Designing a nanobody against the thioesterase THEM4

The target is the acyl-coenzyme A thioesterase THEM4 from candidate-phyla bacteria, possibly just one domain of it. The site spans a helix end, neighbouring strands and several loops, and mixes hydrophobic side chains with charged ones.

Target sequence: MSTKRNSNCFACGKDNPIGLHLEVESRDGVARVEFTPTSRYEGYSGYTHGGIISTLLDEVMAWAAKSLGIKTMTAELAVRFKEPVPIDKPIKIEGKITDIRKKLLYGESRIYDEKNKVLATATGKLVGME

Starting nanobody: DVQLVESGGGVVQPGGSLRLSCVASGYSLSSFLMGWYRQAPGKEREKVAHILSDGFTFYADSAKGRFTISRDESKNTVYLQMNSLRPEDTAAYYCRAINLKEAVSYWGQGTLVTVSS

Structure prediction before any mutation:
């Protein structure tokens, strides 16, 4: 399986016409991105679909792992939706690799609104690819 | 302060071998994810190999089967044994120590490897 950056990736691929086109900043096991969901990502009227929220939470953990030089595939993602994520409001997404045991990486991620209120959280288990 | 000093680089012919060393001071290597990276002229720095605190290793595809990362806790040293060297392995090689809890990396100054006939 190729672990090279995929230009057609739904989350970060530049060439995917329906993608999120995230520009993730990452270093030393931490990743951050800002994103403003538009109505194309709606679930209930006015709010971001839970699948998009989950994609955001997963992606930053993968980038955090990549910043450690480890390409990964997500094996497990547990998402807690704490507050609705409004459309057309900027959000901040942060992820961190918290532990590594052999090929297994443990990650955490969170979504914040502009006032730093936590809207959603996740934990993940990511499998390191050689 | 963690300080990393690489050594063992040099000029070698294709098919040759080199052993790089990275000596750490300031902290025990057991506290860090250790890795070797390289940067060829005009290219981005890329991973070569990692070794975890539990001894588990990862290799870039370009290094598999030719390079071996290892460590010696008693000497606080990480090694990269490079065999079957090719001209495309020519690069500056850097040691990296990552503290996961503090989200910080330390880098050595690098050691130059040149593979040419």
């Amino acid at each position: 399986m190729s672990t090279k950056r995929n230009s057609n990736c739904f989350a970060c691929g530049k060439d995917n016409p329906i993608g999120l086109h995230l520009e993730v900043e990452s270093r030393d096991g931490v990743a951050r991105v800002e994103f403003t969901p538009t109505s194309r990502y709606e679930g209930y009227s006015g709010y971001t679909h839970g699948g998009i929220i989950s994609t955001l939470l997963d992606e930053v953990m993968a980038w955090a792992a990549k910043s450690l030089g480890i390409k990964t595939m997500t094996a497990e993602l547990a998402v807690r939706f704490k507050e609705p994520v409004p459309i057309d409001k900027p959000i901040k997404i942060e992820g961190k690799i918290t532990d590594i045991r052999k090929k297994l990486l443990y990650g955490e991620s969170r979504i914040y609104d502009e006032k730093n209120k936590v809207l959603a959280t996740a934990t993940g288990k990511l499998v390191g690819m050689e | 302060d963690v300080q990393l000093v690489e050594s063992g680089g040099g000029v070698v012919q294709p098919g040759g071998s080199l052993r790089l060393s990275c000596v750490a001071s300031g902290y025990s290597l057991s506290s860090f994810l250790m890795g070797w990276y390289r940067q060829a002229p005009g290219k981005e720095r890329e991973k070569v190999a990692h070794i975890l605190s539990d001894g588990f290793t990862f290799y870039a595809d370009s290094a598999k089967g030719r390079f071996t990362i290892s460590r010696d806790e008693s000497k606080n040293t990480v090694y990269l044994q490079m065999n079957s060297l090719r001209p495309e392995d020519t690069a500056a090689y850097y040691c990296r120590a990552i503290n996961l809890k503090e989200a910080v990396s330390y880098w050595g100054q690098g050691t130059l490897v040149t593979v040419s006939s």

Numbering runs sequentially along each chain, without an antibody scheme. Every structure and every effect on binding here is a computer prediction, not a measurement. Each step is compared with the reference, the best design so far.

Step 1. Q: In the binder's CDR3, Leu100 rests against target Leu68, Asp99 and Ile100, while Ser105 hydrogen-bonds to target Asp28. What does L100V/S105Y do?
A: The predicted effect is strongly negative, and the starting design remains the reference. No reliable binding mode emerges. Valine may reach too little of the hydrophobic patch, or tyrosine may crowd Asp28.

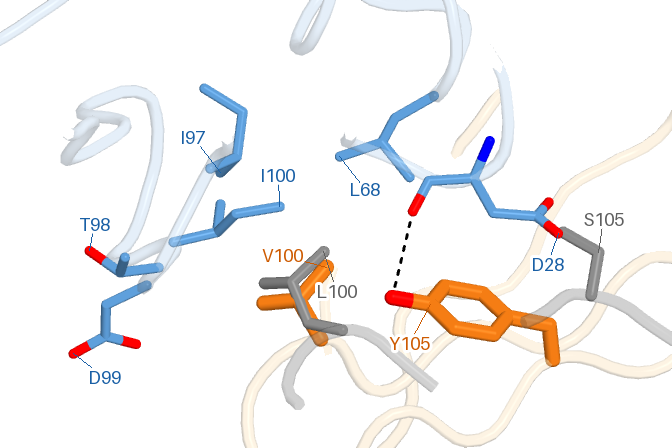
L100V/S105Y near target Asp28, Leu68 and Ile100, with old side chains gray, new ones orange and target residues blue. Each close-up shows one of several predicted models, with close polar atoms joined by dashes; the text follows the consensus of the predictions, so the two can differ.

Step 2. Q: Binder Met34 in CDR1 has no lasting target contact, and Phe56 in CDR2 lies against target Lys102 and Lys103. How does M34L/F56Y fare?
A: It is predicted to be helpful and becomes the reference. Tyr56 keeps the lysine contacts, Leu34 stays out of the interface, and binder Leu100 now reaches target Ile97. A ring with a polar tip may suit lysines, but either substitution could be responsible.

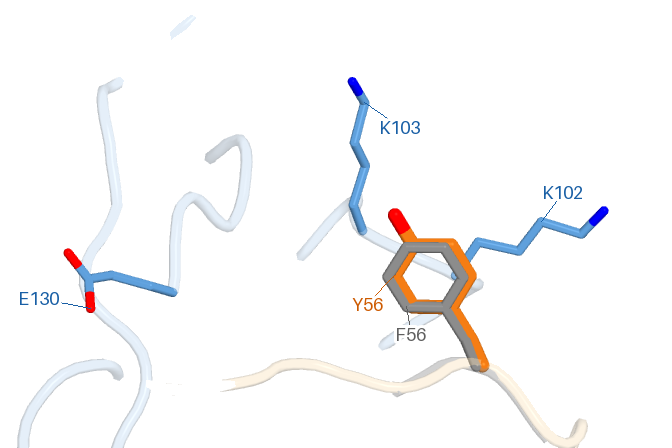
F56Y beside target Lys102, Lys103 and Glu130.

Step 3. Q: Binder His50 in CDR2 hydrogen-bonds to the backbone of target Leu68 and touches Gly69; binder Leu100 covers the hydrophobic patch. What about H50D/L100V?
A: The pair is predicted to be very harmful and is dropped. The nanobody has no convincing placement. Aspartate would be a poor partner for a backbone carbonyl, though the shorter valine is also suspect.

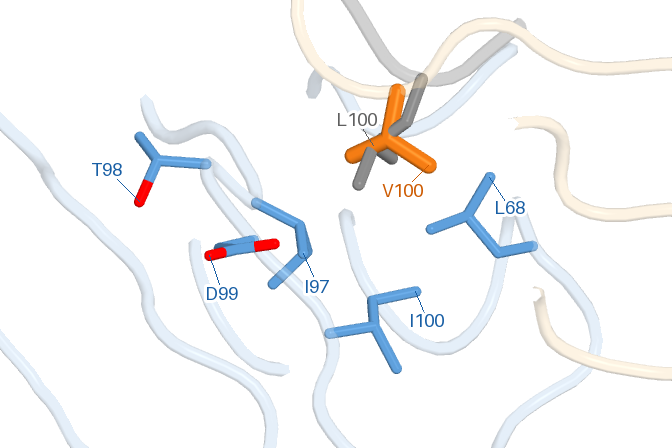
L100V near target Leu68, Ile97 and Ile100.

Step 4. Q: Binder Arg96 in CDR3 forms a salt bridge with target Asp28 and a hydrogen bond to the Ser67 backbone; binder Ser105 also bonds to Asp28. What follows from R96E/S105W?
A: The reference stays, as the predicted effect is sharply negative. The complex becomes uncertain, plausibly because glutamate repels Asp28, tryptophan crowds it, or both.

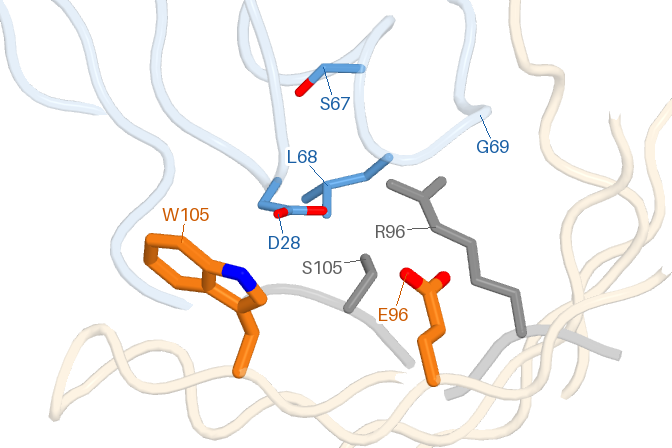
R96E/S105W near target Asp28 and Ser67.

Step 5. Q: Binder Leu100 touches target Leu68, Ile97, Asp99 and Ile100. What happens with L100E alone?
A: This substitution is predicted to be very harmful and is discarded. No dependable pose remains. Burying a carboxylate among hydrophobic side chains, close to the acidic Asp99, is probably costly.

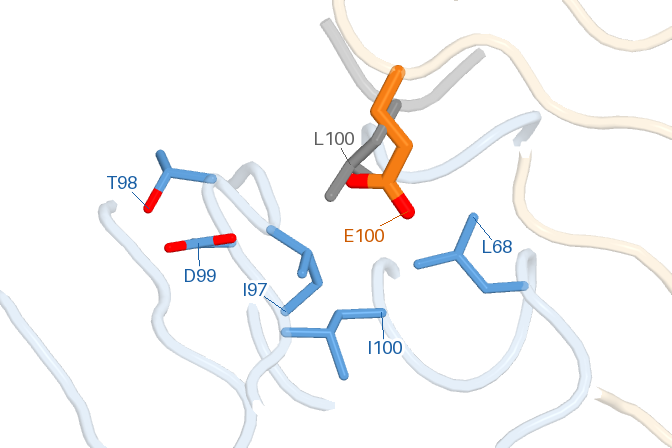
L100E overlaid on the reference pose, near target Leu68, Ile97, Asp99 and Ile100.

Step 6. Q: Binder Val104 in CDR3 grazes target Asp28, and Ser105 hydrogen-bonds to it. What is the effect of V104G/S105G?
A: The predicted effect is strongly negative, so the reference holds. Both glycines only brush Asp28. Binder Leu33 gains target Leu68, but binder Arg96 loses its bond to target Ser67, and other contacts slip. Besides removing a hydroxyl, adjacent glycines may loosen the loop.

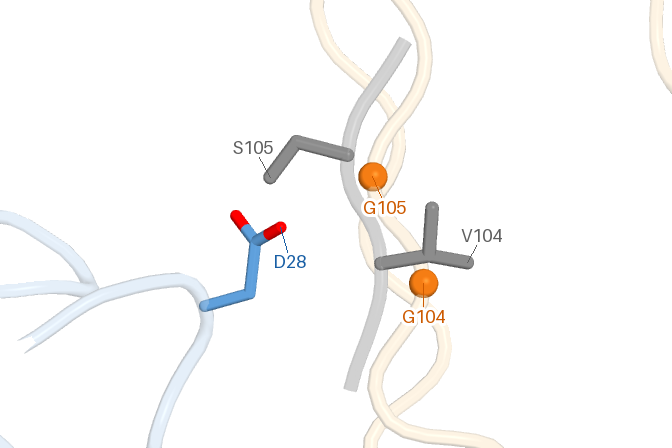
V104G/S105G beside target Asp28.

Step 7. Q: Binder Leu52 in CDR2 leans on target Ile100 and Lys102. Where does L52T lead?
A: The predicted effect is positive, giving a new reference. Thr52 hardly meets those residues, but binder Leu33 now contacts target Leu68 and Ile100, and the backbone of binder Lys101 hydrogen-bonds to target Lys96. Binder Leu100 loses target Ile97. The smaller side chain may let neighbouring loops settle closer.

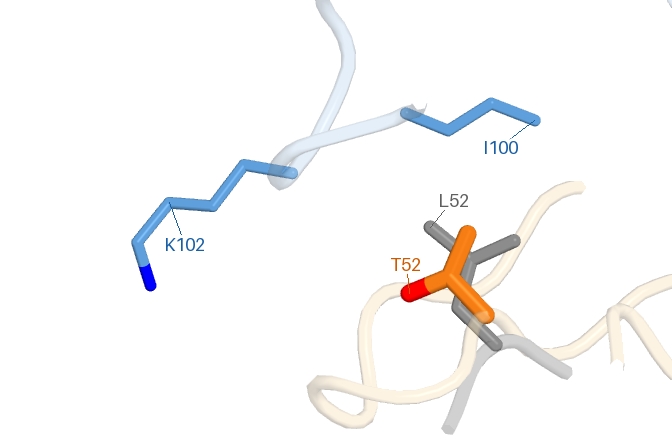
L52T beside target Ile100 and Lys102.

Step 8. Q: Binder Leu100 now contacts target Leu68, Asp99 and Ile100. How does L100Q compare?
A: It is predicted to be very harmful and is not kept. Gln100 retains only Leu68, binder Leu33 loses its target contacts, and binder Tyr37 loses a hydrogen bond to the target Leu68 backbone. Even an uncharged polar group seems ill suited to this patch.

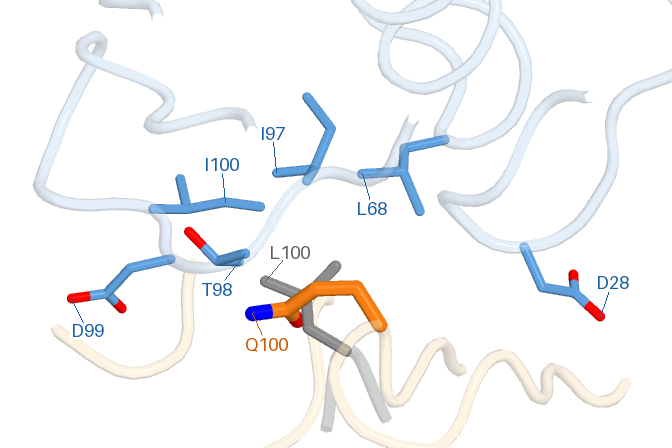
L100Q near target Leu68, Asp99 and Ile100.

Step 9. Q: Binder Phe58 in CDR2 lies across target Ile70, Lys103, Gly128 and Glu130. What does F58R bring?
A: The predicted effect is negative, and the reference is unchanged. Arg58 contacts target Gly128, Met129 and Glu130 and bonds to the Met129 backbone, while binder Lys47 and His50 trade backbone hydrogen bonds for other contacts. A long, positive side chain may sit awkwardly near target Lys103, though the contacts do not settle this.

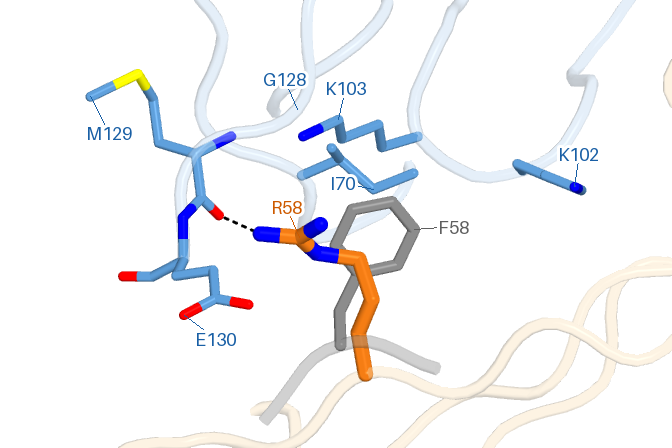
F58R among target Ile70, Lys103, Met129 and Glu130.

Step 10. Q: Binder His50 bonds to the target Leu68 backbone and touches Gly69. What about H50K?
A: The substitution is predicted to be harmless but brings no clear gain, so histidine stays. Lys50 keeps the hydrogen bond without the Gly69 contact, suggesting that the ring itself is dispensable.

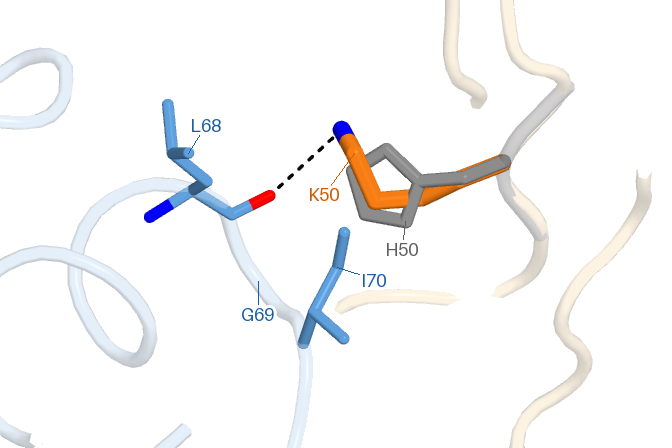
H50K beside target Leu68, Gly69 and Ile70.

Step 11. Q: Binder Tyr56 lies against target Lys102 and Lys103, and binder Arg96 engages target Asp28 and Ser67. How does Y56E/R96N do?
A: The pair is predicted to be very harmful and is set aside. Glu56 forms a salt bridge with target Lys103, and binder Asp61 another with target Lys71, but Asn96 makes no lasting contact. The new charge pairs apparently cannot offset the loss of the arginine, the aromatic ring, or both.

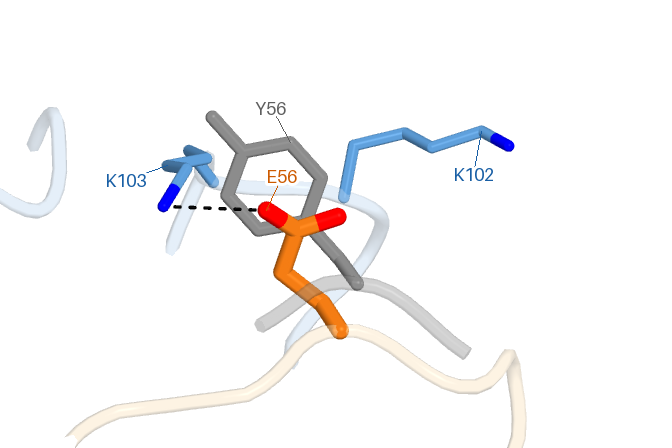
Y56E beside target Lys102 and Lys103.

Step 12. Q: With binder Tyr56 at the same lysines and Ser105 bonded to target Asp28, what comes of Y56D/S105H?
A: The predicted effect is heavily negative, leaving the reference in place. The binding mode is unresolved. Aspartate offers little surface to the lysine chains, and histidine may be too bulky beside Asp28.

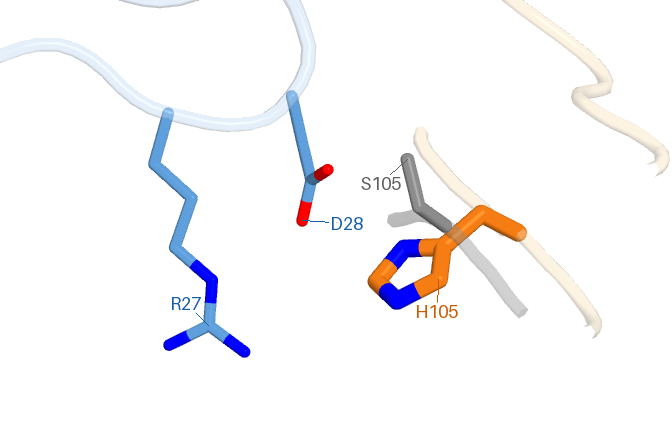
S105H near target Arg27 and Asp28.

Step 13. Q: Binder Thr52 skims target Ile100 and Lys102, while binder Asp54 touches Lys102 and hydrogen-bonds to its backbone. What does T52W/D54S do?
A: It is predicted to be very harmful and goes no further. No trustworthy complex forms in the model. Tryptophan may overfill a spot where shrinking helped, and serine gives up a negative charge beside the lysines.

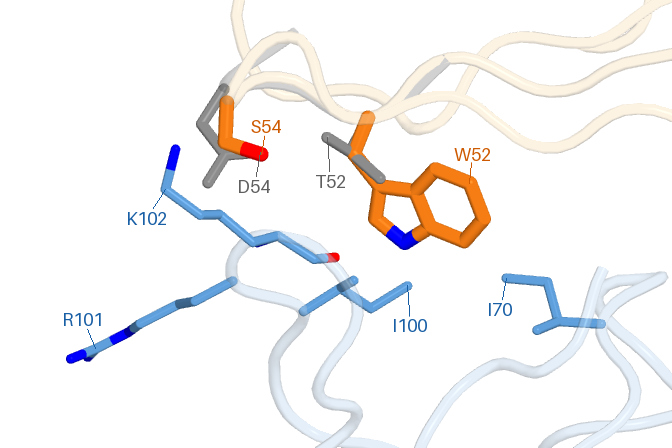
T52W/D54S overlaid on the reference pose, near target Ile100, Arg101 and Lys102.

Step 14. Q: Binder Leu33 in CDR1 and Leu100 both contact target Leu68 and Ile100. What is expected of L33A/L100A?
A: The reference survives, because the predicted effect is strongly negative. The nanobody's position becomes uncertain, probably because alanines leave the hydrophobic patch poorly covered.

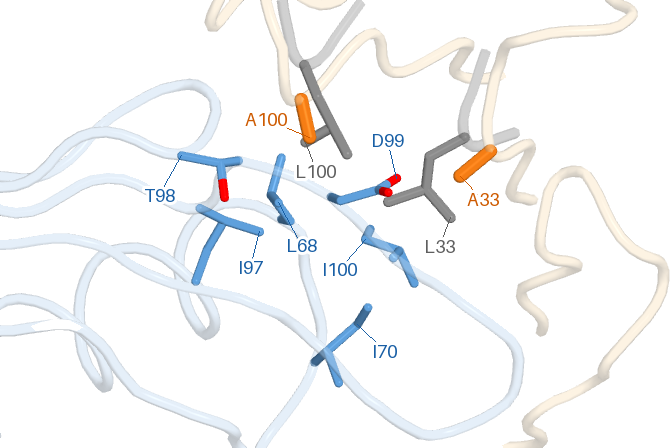
L33A/L100A near target Leu68, Ile70 and Ile100.

Step 15. Q: Binder Phe58 spans target Ile70, Lys103, Gly128 and Glu130, and binder Leu100 meets target Leu68, Asp99 and Ile100. How does F58G/L100I fare?
A: The pair is predicted to be helpful and becomes the reference. Binder Ile100 contacts target Leu68, Thr98 and Ile100, while Gly58 only grazes Glu130. Binder Lys47 swaps its backbone bond to target Glu130 for a salt bridge, and binder His50 loses its Leu68 bond but touches target Ile70. Isoleucine may fit better, or glycine may make room; neither is tested alone.

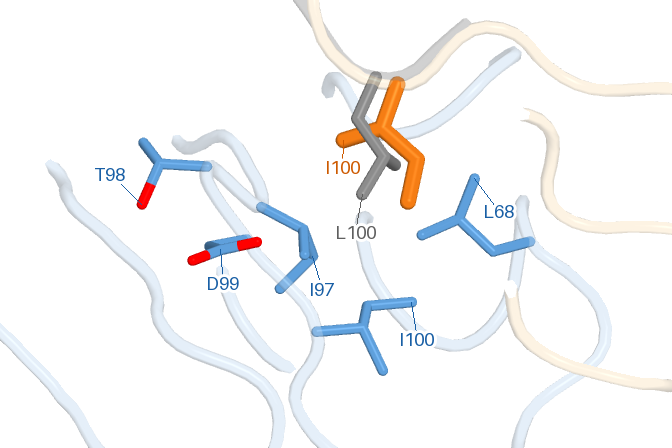
L100I near target Leu68, Thr98 and Ile100.

Step 16. Q: Binder Arg96 and Ser105 both engage target Asp28, and Arg96 also bonds to the target Ser67 backbone. What about R96I/S105T?
A: The predicted effect is strongly negative, and neither substitution is kept. Thr105 preserves the Asp28 hydrogen bond, but Ile96 has no stable contact and binder Tyr37 loses its bond to target Leu68. The missing arginine is the likelier cause.

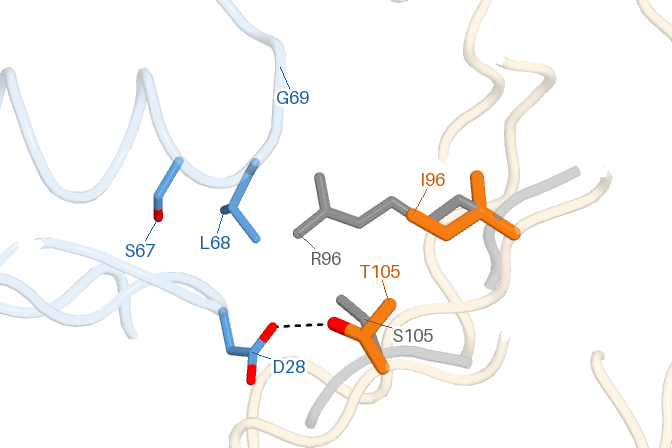
R96I/S105T near target Asp28, Ser67 and Leu68.

Step 17. Q: Binder Asp54 bonds to the target Lys102 backbone, and binder Ile100 sits against target Leu68, Thr98 and Ile100. What follows from D54H/I100K?
A: This is predicted to be very harmful, so the reference stands. No credible pose is found. Lysine brings charge to the hydrophobic patch, and histidine may disrupt the Lys102 bond; either could suffice.

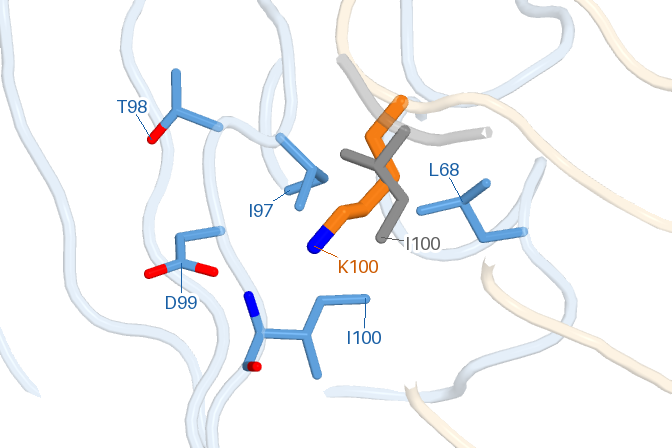
I100K near target Leu68, Thr98 and Ile100.

Step 18. Q: Binder Ser31 in CDR1 has no persistent target contact, and binder Ile98 in CDR3 touches target Leu68. What does S31R/I98V do?
A: It is predicted to be harmless, with about the same result as the reference, and is not adopted. Arg31 stays clear of the interface and Val98 still reaches Leu68, which may explain the tolerance.

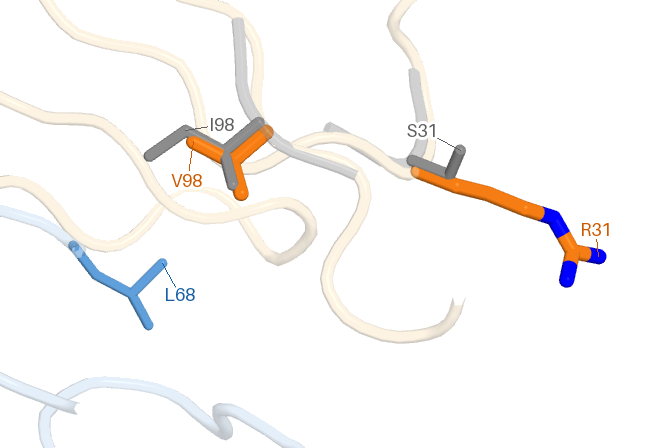
S31R/I98V with target Leu68.

The best design is the one from step 15, carrying M34L/L52T/F56Y/F58G/L100I. Its modelled interface is confident, and its predicted binding is far better than the start's.

Final nanobody: DVQLVESGGGVVQPGGSLRLSCVASGYSLSSFLLGWYRQAPGKEREKVAHITSDGYTGYADSAKGRFTISRDESKNTVYLQMNSLRPEDTAAYYCRAINIKEAVSYWGQGTLVTVSS

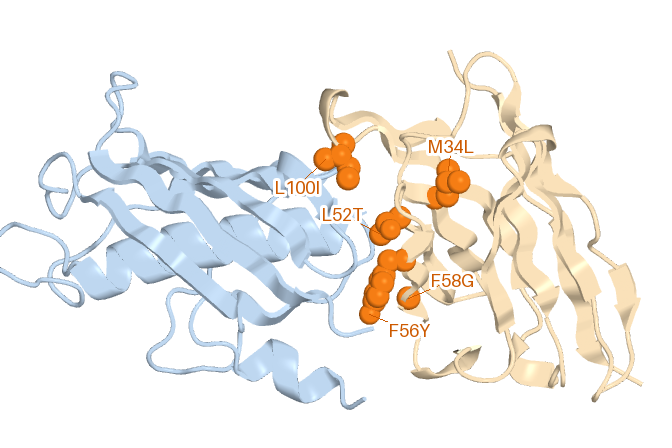
The final complex, with the target pale blue, the binder pale orange and side chains that differ from the start as orange spheres.

What does this target want? The predictions favor hydrophobic cover for target Leu68, Ile70 and Ile100, supplied by binder Leu33, Ile98 and Ile100. Binder position 100 does best with leucine or isoleucine: glutamate and glutamine are each harmful alone, and valine, alanine and lysine appear only in unfavorable pairs.

At target Asp28, the predictions favor binder Arg96 and a small hydroxyl side chain at 105, although these positions are only ever changed in pairs. At target Lys102 and Lys103, they favor binder Asp54 and an aromatic residue at 56, again on paired evidence. Framework Tyr37 and Lys47 bond to the target backbone at Leu68 and Gly69, and Lys47 also pairs with target Glu130.

Binder position 52 prefers threonine to leucine, 50 accepts histidine or lysine, and 58 can be glycine, at least alongside binder Ile100. The things to avoid are polar or charged groups at binder 100, arginine at 58 and, less certainly, losing Arg96 or adding bulk at 52 or 105.